The target is a ferredoxin family protein from Burkholderiales.

Target sequence: MAYVVTSACINCKHSTCVEVCPTDSFHEGPNMLVIHPEDCIDCAICVPECPERAIFAADEVPPAERESIERNAELADRWPSIMKRSAPMNGYETWRNVGPRWHVLLDYED

Starting minibinder: SRRKQVKRFFREHSQEIMKALLEKGLTPVQGRDAVKEIFAAMLERPKALKKAHAVFRKLAKKYDNPFELVEAFKDFIRNQ

All structures and effects on binding here are computed, reflecting how a structure prediction model judges the interface, and none is measured.

## Variant 1: K7->M, K36->I, F39->Y

In binder helix 1, K7 forms a salt bridge with target D39 and hydrogen-bonds to the E38 backbone. In helix 3, K36 touches target P22 and pairs with D24, while F39 grazes target T23 and I41. With all three replaced, the modelled interaction gets much weaker, and no reliable pose emerges. Losing two salt bridges may contribute, but the mutations cannot be judged separately.

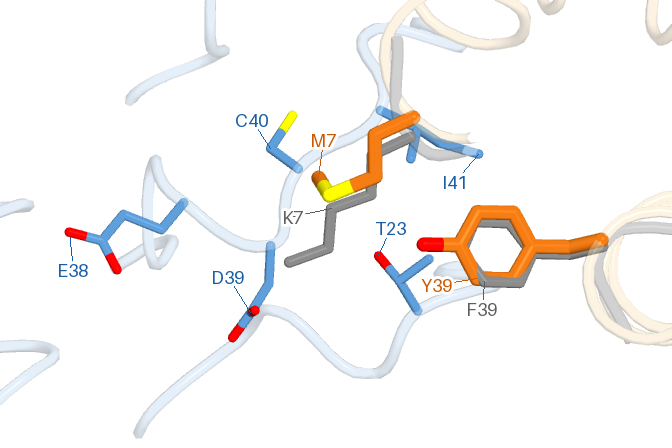
K7->M and F39->Y near target T23 and E38 through I41, with old side chains gray, new ones orange and target residues blue. Throughout, dashed lines are the polar contacts of just the one model drawn; some don't hold up in repeat predictions, and the text doesn't count them.

## Variant 2: K7->L

Binder K7, the partner of target E38 and D39, now changes alone. The modelled interaction gets much stronger, making this the baseline. L7 only brushes target E38, D39 and I41, but binder R3 takes over the D39 salt bridge and binder S14 gains contact with I41. A nonpolar side chain probably suits the area around I41, particularly when another residue can supply the charge.

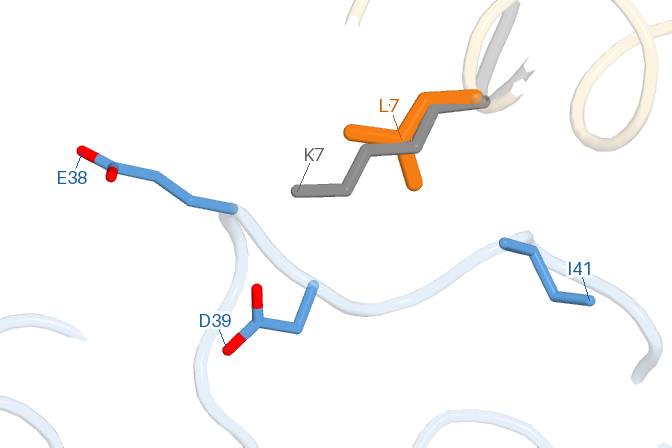
K7->L beside target E38, D39 and I41.

## Variant 3: L26->F

L26 lies in a binder loop and has no consistent contact with the target. Phenylalanine weakens the modelled interaction, so leucine stays. F26 makes no lasting contact either, leaving the loss unexplained.

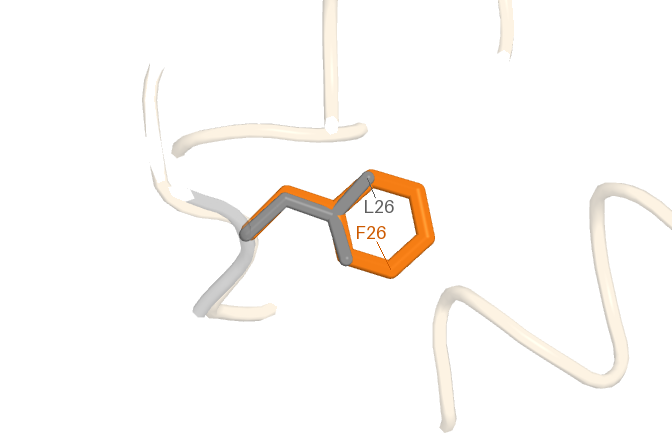
L26->F, with no target residue near enough to draw.

## Variant 4: F39->I

In the baseline, F39 on binder helix 3 rests against target T23. Isoleucine gives a stronger modelled interaction and is carried forward. I39 lightly touches target P22, T23 and I41, while binder R11 loses its hydrogen bond to the target P37 backbone. The smaller, branched side chain may fit more comfortably than a ring, though the contacts show no obvious gain.

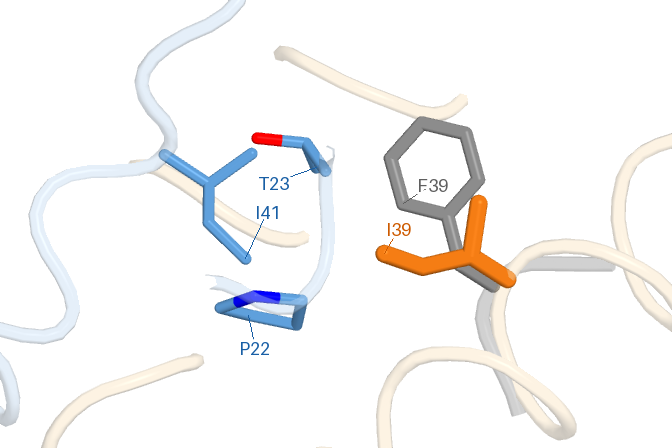
F39->I next to target P22, T23 and I41.

## Variant 5: R3->Q, P28->I, R32->I

R3 in binder helix 1 pairs with target D39. In helix 3, P28 sits against target I45, and R32 lies across target V20, C21 and P22 while hydrogen-bonding to the E19 backbone. The modelled interaction becomes far weaker, and the baseline stands. The binder cannot be placed with confidence, plausibly because both arginines' polar contacts are disrupted at once.

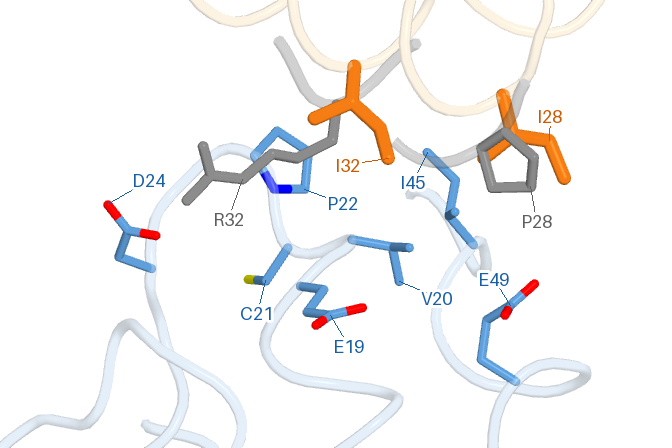
R32->I and P28->I with target E19 through P22, D24, I45 and E49.

## Variant 6: L7->M, R32->K, K36->N

Binder L7 contacts target I41, R32 covers target E19 through P22, and K36 pairs with target D24. Together these mutations weaken the modelled interaction and are dropped. M7 touches target D39 and I41, K32 keeps the packing but lacks the E19 hydrogen bond, and N36 trades the salt bridge for a hydrogen bond to the target P22 backbone. Either lost polar contact could matter, although neither is tested alone here.

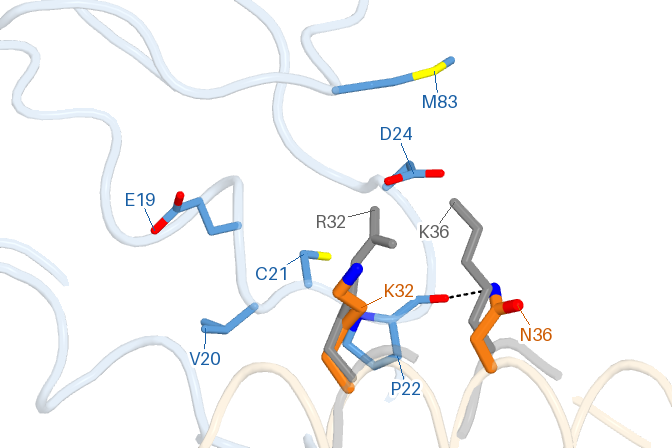
R32->K and K36->N near target E19 through P22, D24 and M83.

## Variant 7: I39->Q

Binder I39 makes only glancing contact with target P22, T23 and I41. With glutamine, the modelled interaction is much weaker, so I39 remains. Q39 still grazes P22 and T23 but no longer reaches I41. A polar amide probably sheds water here without finding a hydrogen-bond partner, which suggests that even a light contact can be selective.

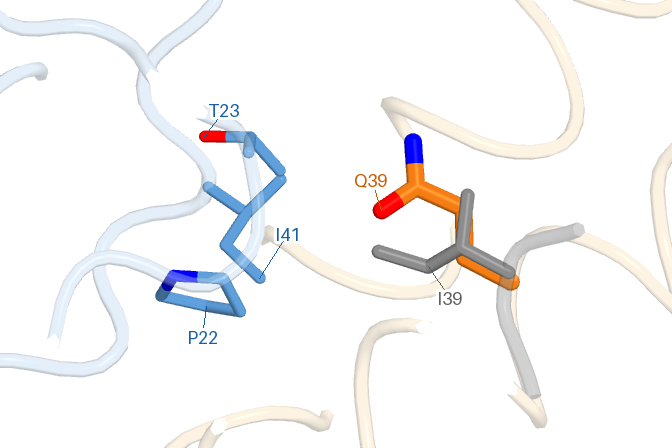
I39->Q beside target P22, T23 and I41.

## Variant 8: R3->N, P28->I, R32->S

The binder residues replaced are R3, paired with target D39, P28, against target I45, and R32, along target E19 through P22. The result is a much weaker modelled interaction, and the baseline is unchanged. N3 has no stable partner, I28 meets target V20 instead of I45, and S32 touches and hydrogen-bonds to V20 alone. The missing salt bridge and serine's short reach are both plausible causes.

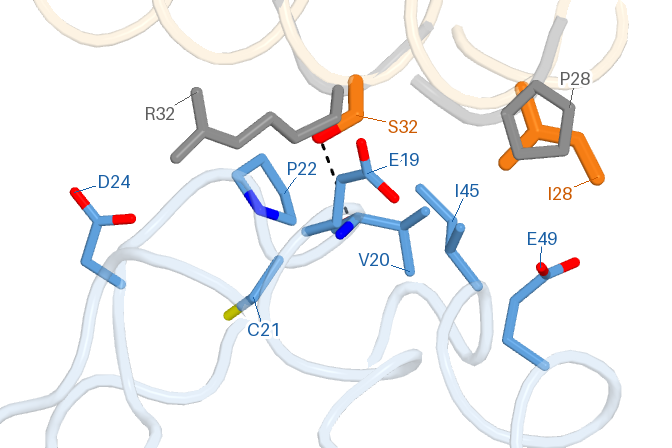
R32->S and P28->I with target E19 through P22, D24, I45 and E49.

## Variant 9: L21->I

L21 in binder helix 2 has no persistent target contact. The modelled interaction hardly changes, and the baseline keeps leucine. I21 also stays off the target, as seems reasonable for a conservative swap outside the interface.

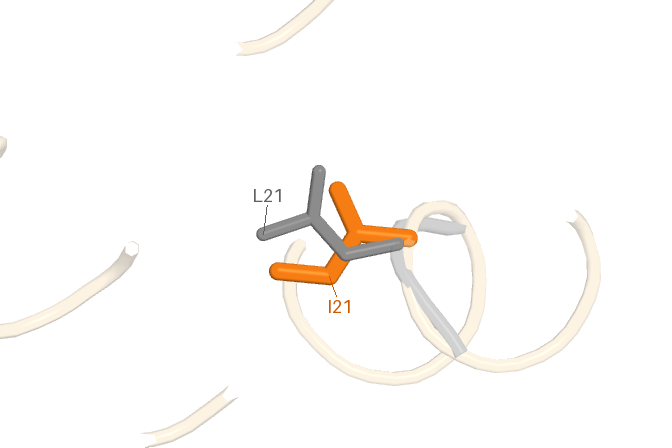
L21->I, with no target residue within drawing range.

## Variant 10: F10->L

F10 in binder helix 1 leans on target I41. Leucine leaves the modelled interaction about as strong and is not adopted. L10 covers the same residue, so this contact appears not to require an aromatic ring.

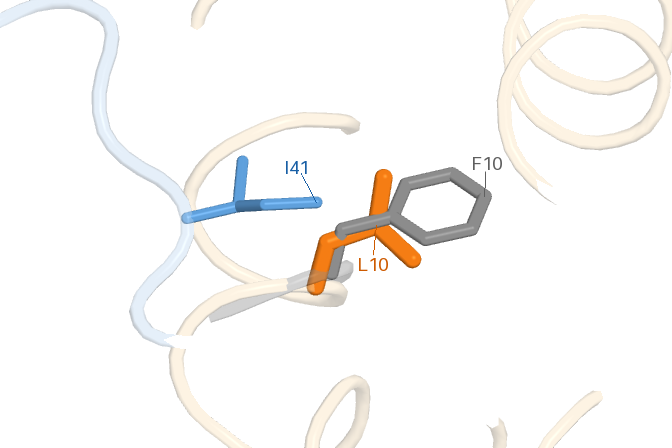
F10->L alongside target I41.

## Variant 11: L7->Y

Binder L7 sits against target I41. With tyrosine, the modelled interaction holds roughly level, and L7 is retained. Y7 reaches target T23 and D39 as well as I41. Both leucine and tyrosine offer uncharged packing surface, and the extra reach apparently adds little.

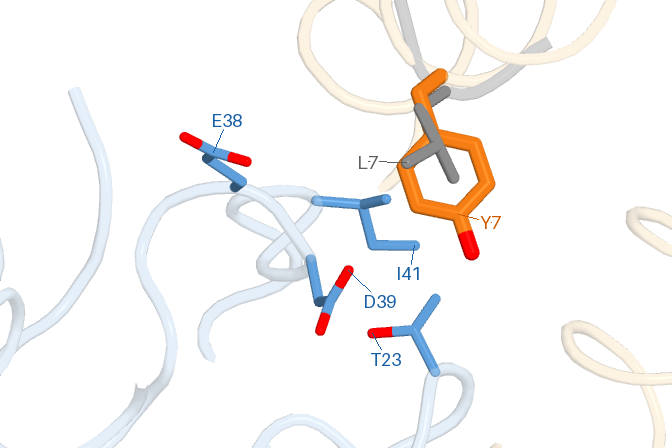
L7->Y near target T23, E38, D39 and I41.

## Variant 12: Q15->Y, P28->N, R32->L

Q15 in binder helix 2 hydrogen-bonds to the target D42 backbone and touches C43. Binder P28 meets target I45, and R32 spans target E19 through P22. The modelled interaction weakens sharply, so none of the mutations is kept. There is no trustworthy pose to inspect, but leucine cannot reproduce arginine's side-chain hydrogen bond, which may be part of the cost.

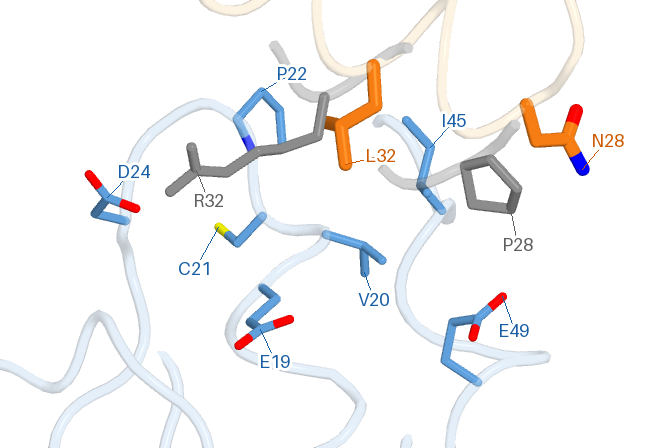
R32->L and P28->N with target E19 through P22, D24, I45 and E49.

## Variant 13: F9->W, E12->P, K50->L

On the binder, F9 is in helix 1, E12 in the following loop and K50 in helix 4, and none steadily touches the target. The modelled interaction gets stronger, and all three mutations join the baseline. The new residues also stay off the target, but binder L7 gains contact with target D39, Q15 with target A44, and S14 adds a hydrogen bond to the target D42 backbone. Proline might stiffen the turn between two contacting helices, though no single mutation can be credited.

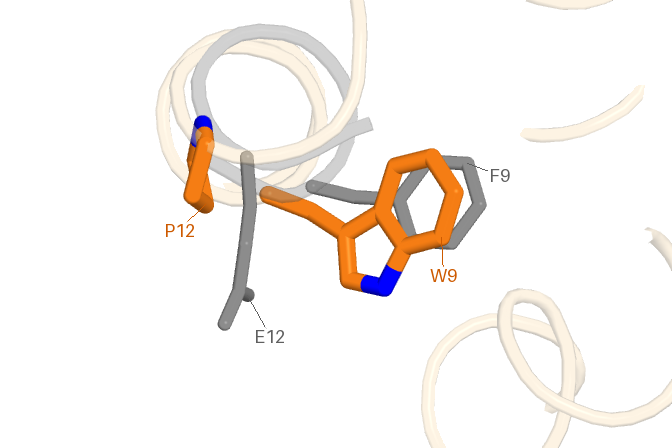
F9->W and E12->P, with no target residue close enough to show.

## Variant 14: K4->R

K4 in binder helix 1 just reaches target E38. Arginine makes no appreciable difference to the modelled interaction, so K4 stays. R4 does form a salt bridge with E38, but competition from water may cancel the benefit.

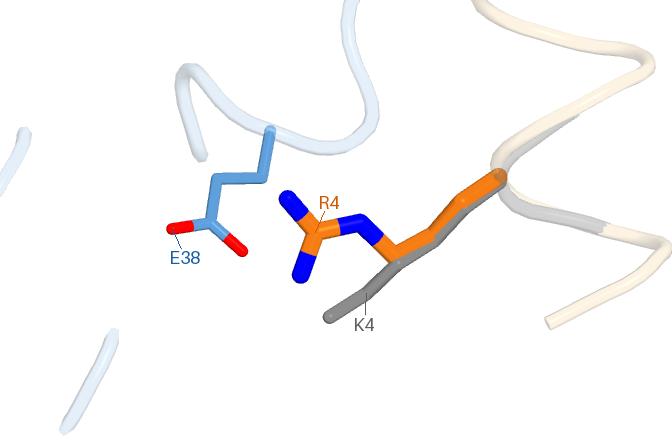
K4->R beside target E38.

## Variant 15: L7->M, F10->E, L22->F

Binder L7 contacts target D39 and I41, F10 also covers I41, and L22 in binder helix 2 meets target I45. This combination makes the modelled interaction far weaker and is discarded. The binder shifts: F22 still touches I45, but M7 and E10 disengage, R3 loses target D39, and R11 loses target E38 and I41. Glutamate near a hydrophobic residue with acidic neighbours is a likely culprit, though it is not isolated.

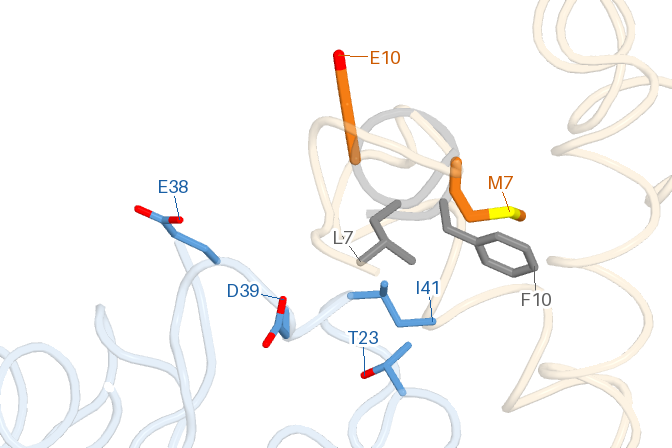
L7->M and F10->E near target T23, E38, D39 and I41.

## Variant 16: R32->E

Binder R32, which hydrogen-bonds to the target E19 backbone and lies over V20, C21 and P22, changes on its own. The modelled interaction gets much weaker, and the baseline keeps arginine. No dependable pose is found. Glutamate is shorter, cannot donate that hydrogen bond and is probably repelled by target E19 and D24.

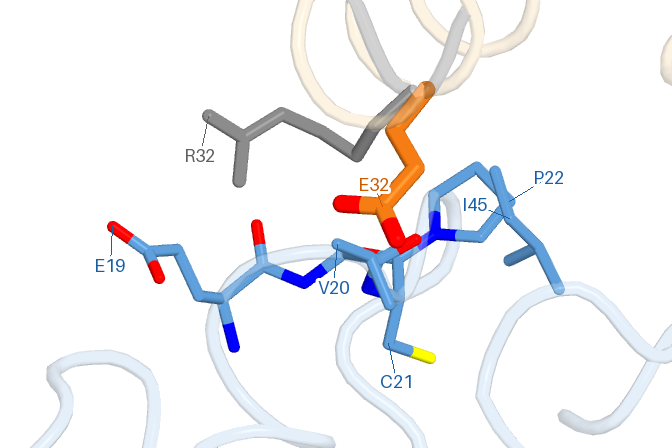
R32->E, overlaid on the baseline's pose, with target E19 through P22 and I45.

## The best design and what the predictions favor

The best design is variant 13, carrying K7->L, F9->W, E12->P, F39->I and K50->L. Its modelled interaction is much stronger than the starting design's, and its interface is predicted with confidence.

Final sequence: SRRKQVLRWFRPHSQEIMKALLEKGLTPVQGRDAVKEIIAAMLERPKALLKAHAVFRKLAKKYDNPFELVEAFKDFIRNQ

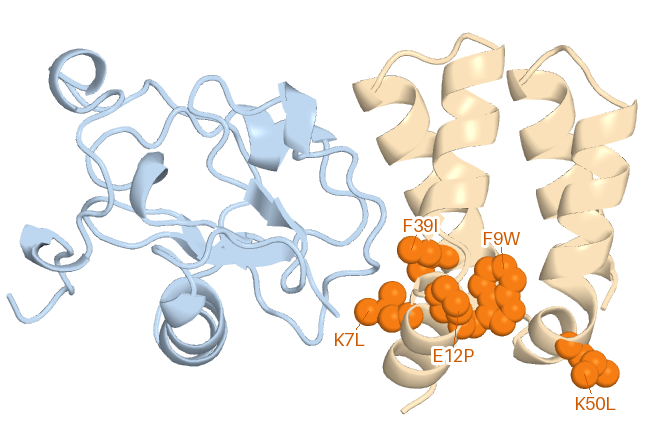
The final complex, with the target pale blue, the binder pale orange and side chains that differ from the start as orange spheres.

The predictions favor uncharged, largely hydrophobic binder side chains around target I41: leucine or tyrosine at 7, phenylalanine or leucine at 10, and isoleucine at 39. Binder M18, L22 and P28 cover target I45, and V35 covers target P22. Binder R11, S14 and Q15 hydrogen-bond to the target backbone between E38 and C43, though none is varied alone.

Positive charge appears at binder R3 and K36, paired with target D39 and D24, and at R32, which combines packing with a backbone hydrogen bond. Every variant replacing R32 has a weaker modelled interaction, although only glutamate is tested singly.

The predictions argue against lysine at 7, glutamine at 39, glutamate at 32 and, less certainly, glutamate at 10. Added contacts do not guarantee a predicted gain, while mutations outside the interface can move the result either way.